Tuning a nanobody against Yarrowia YALI0E00572p

Target, YALI0E00572p from Yarrowia: MLRIRPVLRQTTLLRHMSSSNTPITDAINSRVKQEFTPVFFKVNNDSHKHAHHAAMRGSDNTIESHFRLTIVSDKFEGKSAPIRHRMVYKLFEEEMAQPNGLHALSLTTKTPKEWEALEKK

Starting nanobody, numbered sequentially rather than by an antibody scheme: QVQLVESGGGLVQPGGSLRLSCAASGFTFSSYEMNWYRQVPGQGLEWVTSIDEGGSTQYADSVKGRFTVSRDNPKSTVSLQMNSLKPEDTGVYYCMAIIENGYIEFHWGQGTQVTVSS

Folding the sequences together gives this model.
Amino acid sequence: MLRIRPVLRQTTLLRHMSSSNTPITDAINSRVKQEFTPVFFKVNNDSHKHAHHAAMRGSDNTIESHFRLTIVSDKFEGKSAPIRHRMVYKLFEEEMAQPNGLHALSLTTKTPKEWEALEKK
Amino acid sequence: QVQLVESGGGLVQPGGSLRLSCAASGFTFSSYEMNWYRQVPGQGLEWVTSIDEGGSTQYADSVKGRFTVSRDNPKSTVSLQMNSLKPEDTGVYYCMAIIENGYIEFHWGQGTQVTVSS
């Protein structure tokens, strides 16, 4: 109960808050699932791989700036890789424009048929 | 280091013209798509136009026939000619590059103000 929203919006516990510590990851999960209804979907936050450069500049290295996504969806049928990538990153135009927002995406975009062929190897 | 620097904004009367310029450095300019976006007061960010590496252009319906994007690859510059300006064209105009370097990276300039007012 208390830890969720309210409720959460209630306030306290999580604190600090908007309660999510990973708001961009949450948006990625929500919007990709809604738009592509993927049969497989994986999100990796790669921002830590770039944290060394940010730390050398005195920046906070816990930001959500670099993500690697694997998305397997029928919605990619008949579409070239550049088109598939545009279908994904257009979901995040506002996040891409923010200074502390999404800076880079690495995308693996496959149909279920393509994905099955990779797994049989 | 990728840098994009916009210039050419200013105050202009309705019906007037301005030419924006974006000077690019830190990447192979000729290999990548360049974009113009604008932030209109009280509204969100709006895509205005793009020009790809081969020079093919696209425009938002609201600016077709009035705006022309061009690129000068030897000078690493993209330009936006804005004619027949209207008050609703008022905003901060941003140059944006989509660069593929292991990741798809989104790089923005700091913007230049365009004000169309009588």

All structures and binding effects described here were computed with a model, and none was measured.

1. Ile98Tyr, in the binder's CDR3, was predicted to destabilize the complex. The isoleucine had rested against target Tyr89, and with tyrosine the model found no reliable binding arrangement. The larger ring may have been hard to accommodate there. The starting design remained the current lead.

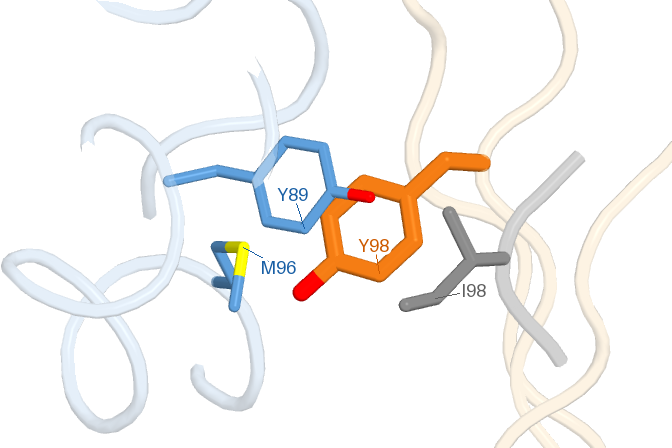
Ile98Tyr near target Tyr89 and Met96, with the old side chain in gray, the new one in orange and target residues in blue. Here and below, any dashes link polar atoms that lie close in one sampled model; the discussion ignores those that don't recur across predictions.

2. Tyr103Phe + Ile104Thr, both in CDR3, reduced predicted binding. Binder Tyr103 had hydrogen-bonded to target Asp46 and lain against target His66 and the Ala104–Ser106 strand. Binder Ile104 had touched target His85, Tyr89 and Leu107. The variant could not be placed with confidence, and the effects of its two changes could not be separated.

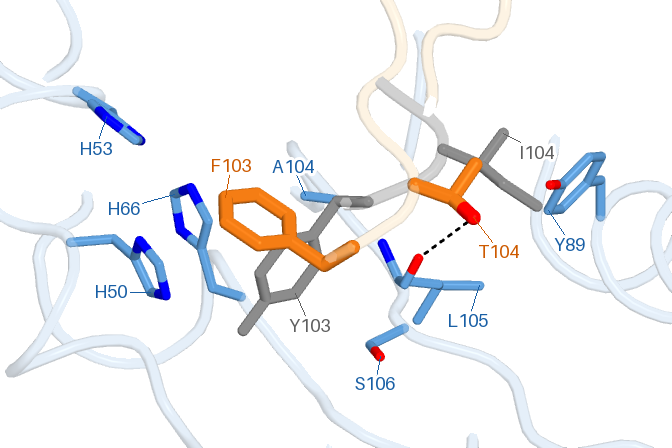
Tyr103Phe + Ile104Thr with target His50, His66, Tyr89 and Ala104–Ser106.

3. Ile104Ala was predicted to stabilize the complex and became the current lead. Alanine gave up the contacts with target His85 and Leu107, but kept the one with Tyr89 and the backbone-to-backbone hydrogen bond with Leu105. The binder shifted: its Tyr103 gained packing and a hydrogen bond with target His50, and its framework Tyr37 settled against target Glu93. The smaller side chain probably allowed a better fit elsewhere.

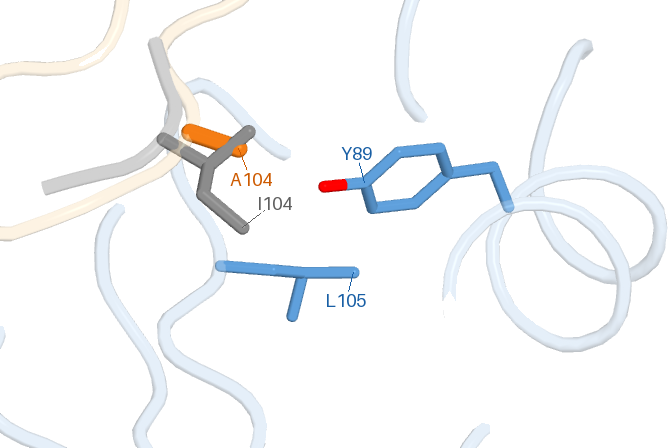
Ile104Ala beside target Tyr89 and Leu105, with the previous binder superimposed on the new pose.

4. Tyr103Phe, this time alone, was predicted to be strongly deleterious. Phenylalanine kept the ring but lacked the hydroxyl available for hydrogen bonds with target Asp46 and His50. No dependable pose emerged, suggesting that an aromatic ring alone was not enough at this site.

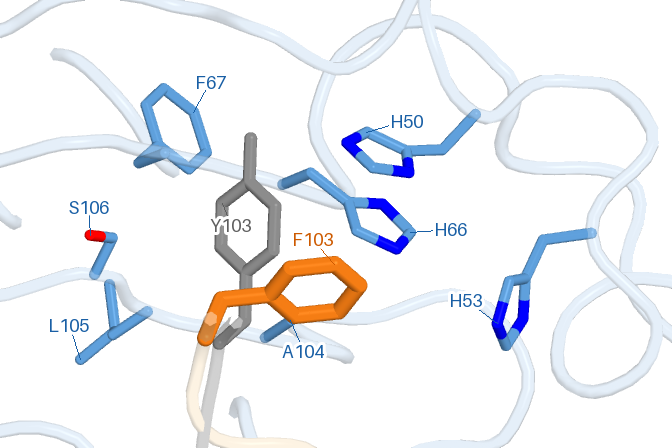
Tyr103Phe among target His50, His66, Phe67 and Ala104–Ser106.

5. With Tyr103Glu + Ala104Leu, predicted binding fell sharply. Glutamate put a negative charge where tyrosine had bonded to target Asp46, while leucine restored bulk beside target Tyr89. Either could have hurt, and the modelled complex was too uncertain to show new contacts.

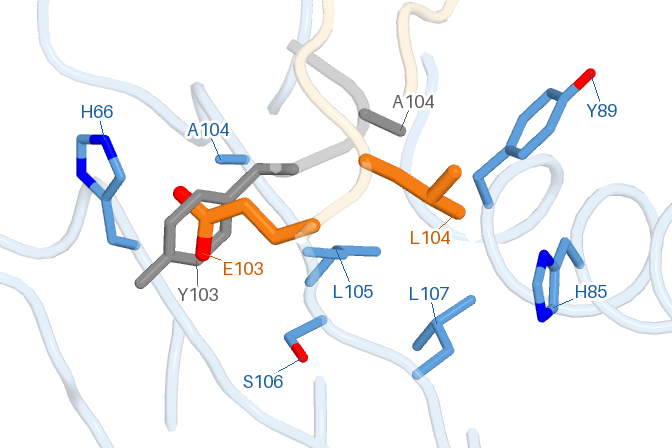
Tyr103Glu + Ala104Leu with target His66, His85, Tyr89 and Ala104–Leu107.

6. Tyr103His was predicted to destabilize the complex severely, leaving no well-defined pose. Histidine is aromatic and can form hydrogen bonds, but it is shorter than tyrosine. It may have been unable to reach target Asp46 and His50 while still covering the Ala104–Ser106 strand.

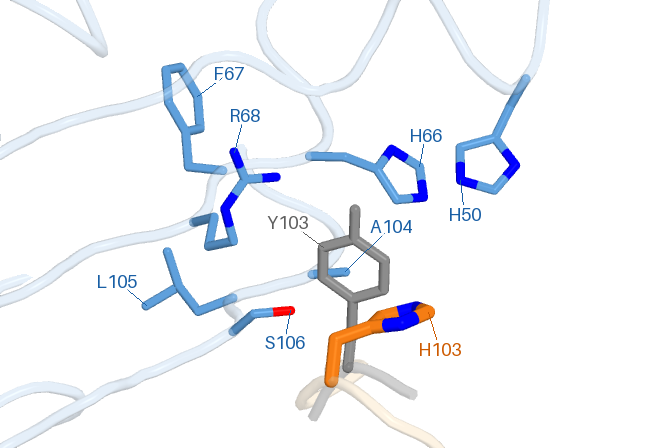
Tyr103His near target His50, His66, Arg68 and Ala104–Ser106.

7. Glu33Asp, in CDR1, was predicted to be deleterious. The glutamate had formed a salt bridge with target Arg86, and the variant had no convincing placement. Since aspartate keeps the charge but is one methylene shorter, reach was the likely problem.

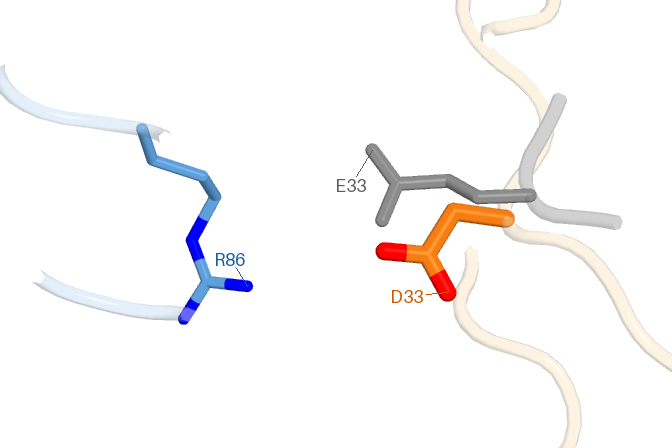
Glu33Asp and target Arg86.

8. Tyr103Glu on its own greatly reduced predicted binding, so it did not need the leucine of variant 5 to do harm. The model could not settle on a pose. Plausible causes were repulsion from target Asp46 and loss of the ring that had lain against target His50, His66 and Arg68.

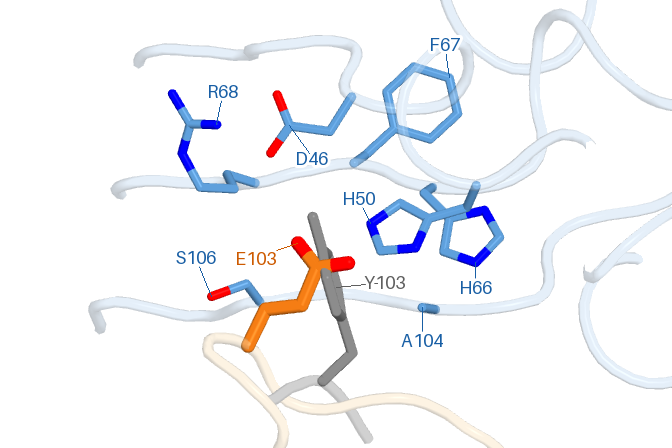
Tyr103Glu with target Asp46, His50, His66 and Arg68.

9. Met96Ile + Ala104Glu, both in CDR3, was predicted to be highly deleterious. Binder Met96 had only grazed the target's own Met96, whereas binder Ala104 had sat against target Tyr89 and paired with the Leu105 backbone. A carboxylate may have been costly in that close-fitting spot, but with two changes and no reliable pose, the cause stayed open.

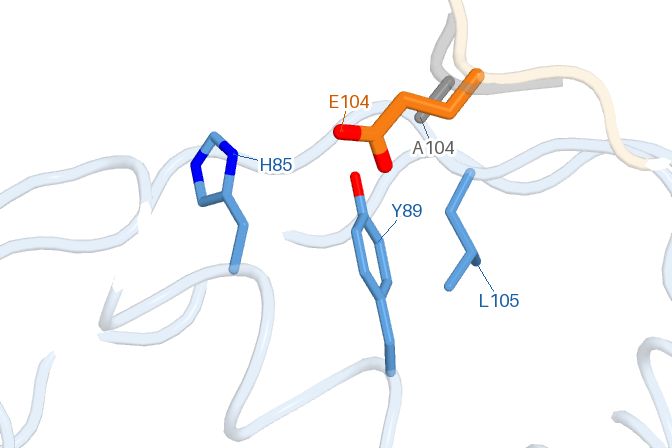
Ala104Glu near target His85, Tyr89 and Leu105, with the variant superimposed on the earlier design's pose.

10. Glu100Val + Tyr103Leu brought a large drop in predicted binding. Binder Glu100, in CDR3, had made only marginal contact with target Tyr89, while binder Tyr103 had been extensively engaged. That made the lost tyrosine the likelier cause, although neither change was isolated and the new contacts could not be resolved.

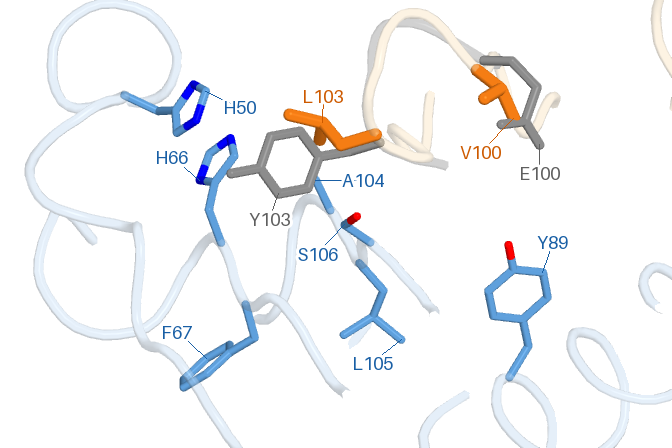
Glu100Val + Tyr103Leu with target His50, His66, Tyr89 and Ala104–Ser106.

11. Glu105Lys, a charge reversal in CDR3, was predicted to destabilize the complex greatly. The glutamate had merely brushed target His103 and Ala104, and the lysine variant gave no trustworthy pose. Those light contacts did not explain so large an effect, though longer-range electrostatics may have contributed.

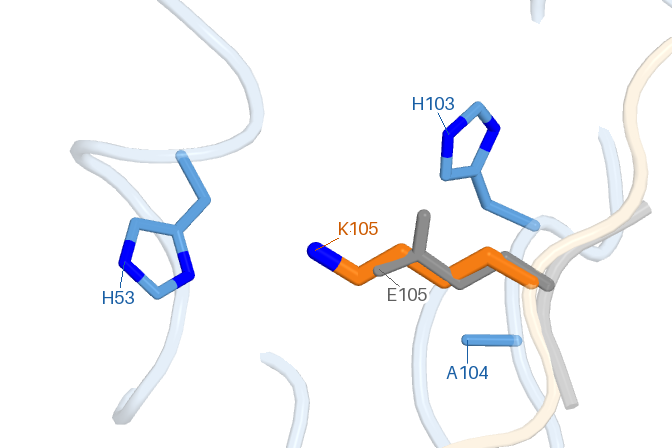
Glu105Lys beside target His53, His103 and Ala104.

12. Tyr103Met reduced predicted binding. In a shifted pose, methionine lay against target His50, His66, Phe67 and Ala104–Ser106, but the hydrogen bonds to Asp46 and His50 and the contact with Arg68 were gone. Its flexible, nonpolar chain apparently replaced much of tyrosine's packing and none of its polar role.

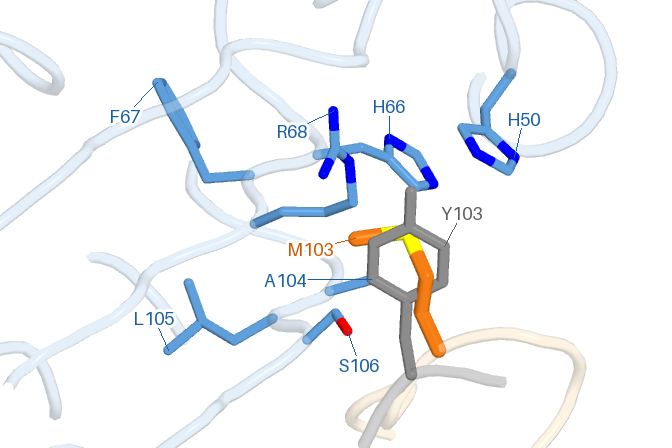
Tyr103Met among target His50, His66, Phe67, Arg68 and Ala104–Ser106.

13. Phe106Leu, in CDR3, was predicted to be strongly deleterious. The phenylalanine had nestled among target Tyr89, Met96 and Leu102–Leu105, with backbone hydrogen bonding to target His103. With leucine, the binder's position became uncertain. This largely nonpolar patch seemed to need the broad, flat ring as well as hydrophobicity.

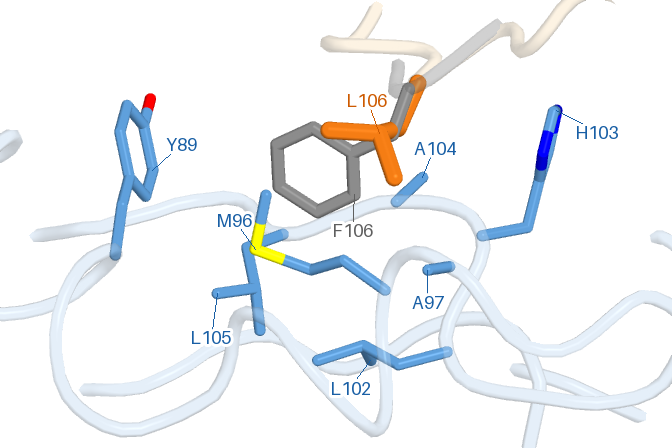
Phe106Leu with target Tyr89, Met96 and Leu102–Leu105, the variant overlaid on the earlier design's pose.

14. Asp52Leu + Ile98Leu improved predicted binding, and both joined Ile104Ala in the current lead. Binder position 52, in CDR2, had no consistent target contact before or after, and Leu98 leaned on target Tyr89 as isoleucine had. The pose shifted, bringing framework Trp47 against target Arg86. That repositioning may explain the gain, but neither change could be credited alone.

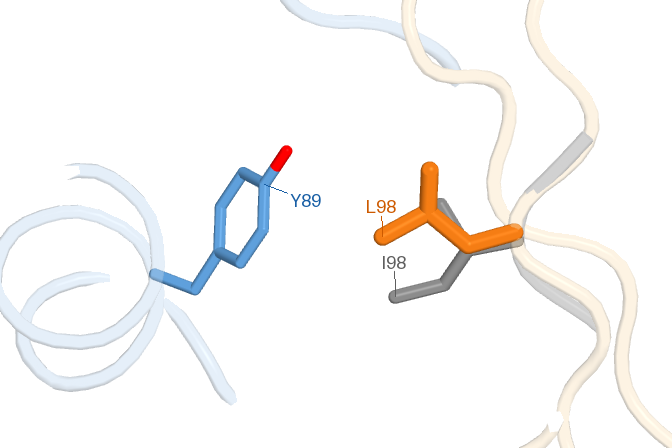
Ile98Leu next to target Tyr89.

15. Tyr103Trp was predicted to destabilize the complex relative to the new lead. The pose moved, and the indole kept all of tyrosine's packing partners and added target Phe67, yet the hydrogen bonds to target Asp46 and His50 disappeared. Extra surface apparently did not make up for them.

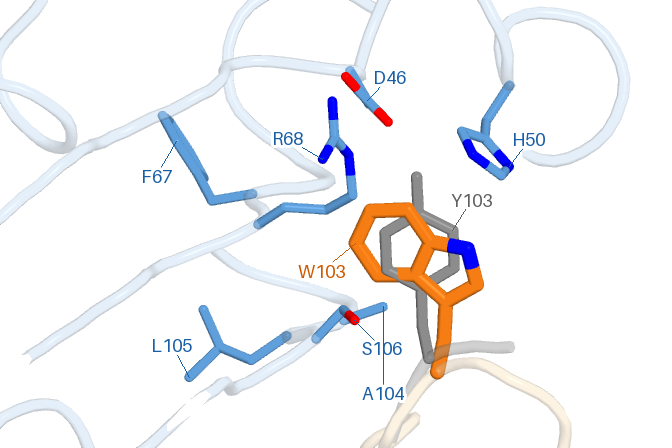
Tyr103Trp with target Asp46, His50, Phe67, Arg68 and Ala104–Ser106.

16. Tyr103Arg cut predicted binding severely. Arginine could in principle pair with target Asp46, but no credible pose was found. The tyrosine had also touched target Arg68, so a positive charge may have met repulsion, besides fitting the site less well.

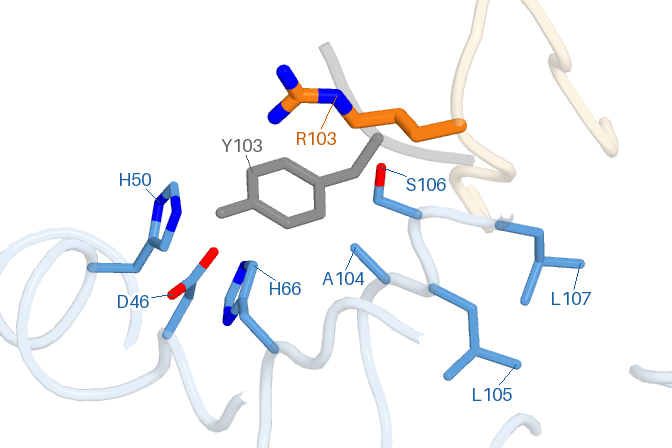
Tyr103Arg near target Asp46, His50, His66 and Ala104–Leu107.

17. Gln58Met, in CDR2, was predicted to be beneficial and was carried into the current lead. Glutamine had only skimmed target Ile83 and Arg86, whereas methionine rested on target Pro82. Binder Leu52 now reached Pro82 too, and framework Tyr94 met target Arg5. The two nonpolar CDR2 side chains probably formed a small hydrophobic cluster around the proline ring.

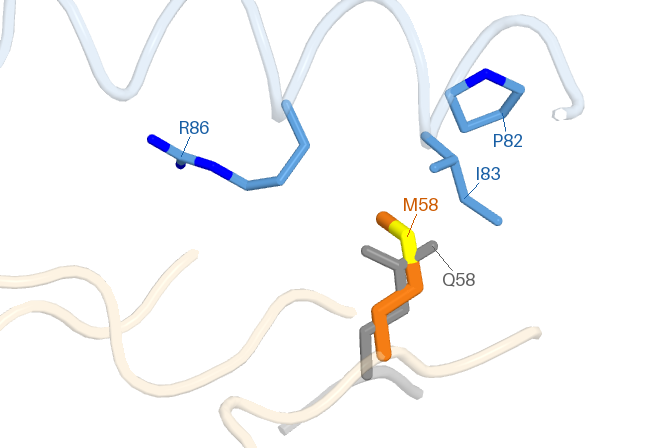
Gln58Met with target Pro82, Ile83 and Arg86.

18. Tyr103Lys was predicted to be highly deleterious, and the binder could not be reliably positioned. Like arginine, lysine brought a positive charge to a site bordered by target Arg68. It also lacked the ring that presumably held tyrosine's hydroxyl in place for target Asp46 and His50.

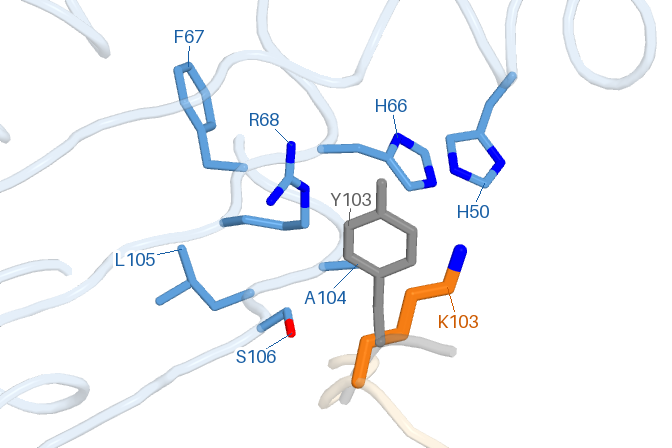
Tyr103Lys among target His50, His66, Phe67, Arg68 and Ala104–Ser106.

19. Glu105Ile lowered predicted binding and was not kept. In the current lead, the glutamate lay against target His103 and Ala104. Isoleucine retained only the His103 contact, and a new hydrogen bond from the backbone of binder Gly102 to target Ser106 did not compensate. Together with the lysine result, this suggested that glutamate's charge or shape was useful here.

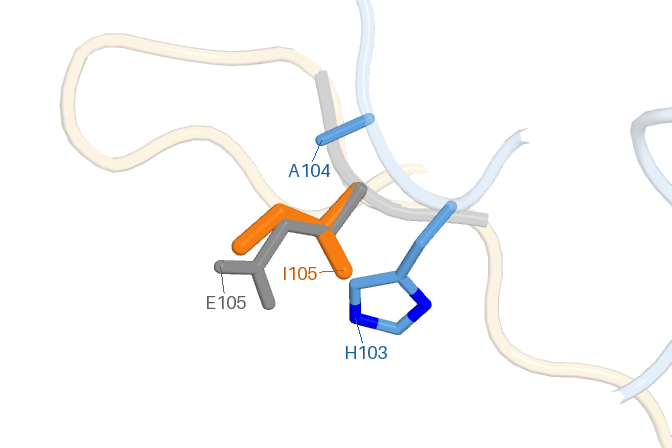
Glu105Ile beside target His103 and Ala104.

The best design overall was variant 17, carrying Asp52Leu + Gln58Met + Ile98Leu + Ile104Ala. Its predicted binding was much better than that of the starting design, and its interface was modelled with moderate confidence.

Final sequence: QVQLVESGGGLVQPGGSLRLSCAASGFTFSSYEMNWYRQVPGQGLEWVTSILEGGSTMYADSVKGRFTVSRDNPKSTVSLQMNSLKPEDTGVYYCMALIENGYAEFHWGQGTQVTVSS

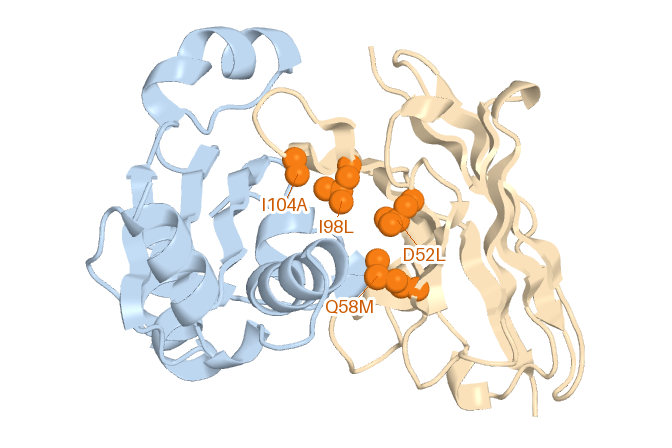
The whole final complex, with the target in pale blue, the binder in pale orange and side chains that differ from the start as orange spheres.

Against this target, the predictions favor a CDR3 that runs along target His103–Ser106, held by backbone hydrogen bonds from binder positions 104 and 106 and by two aromatic anchors. Binder position 103 does best with tyrosine, which combines broad packing with hydrogen bonds to target Asp46 and His50. Position 106 prefers phenylalanine to leucine against target Tyr89, Met96 and Leu105. Between the anchors, the predictions favor a small alanine at 104 and glutamate at 105.

Around that core, they favor methionine at binder position 58 against target Pro82, along with leucines at 52 and 98, which were only tested together. Glutamate is preferred to aspartate at 33, although its salt bridge was not among the final contacts. There, framework Tyr37 and Trp47 engaged target Arg86 and Glu93, and Trp108 met target Met96 and Ala97, but these framework positions were never varied.

The predictions argue against replacing binder Tyr103, even with another aromatic residue, and against leucine at 106, lysine or isoleucine at 105, and tyrosine at 98. Bulk or charge at 104 also looks unfavorable, though only the comparison of isoleucine with alanine isolated that position.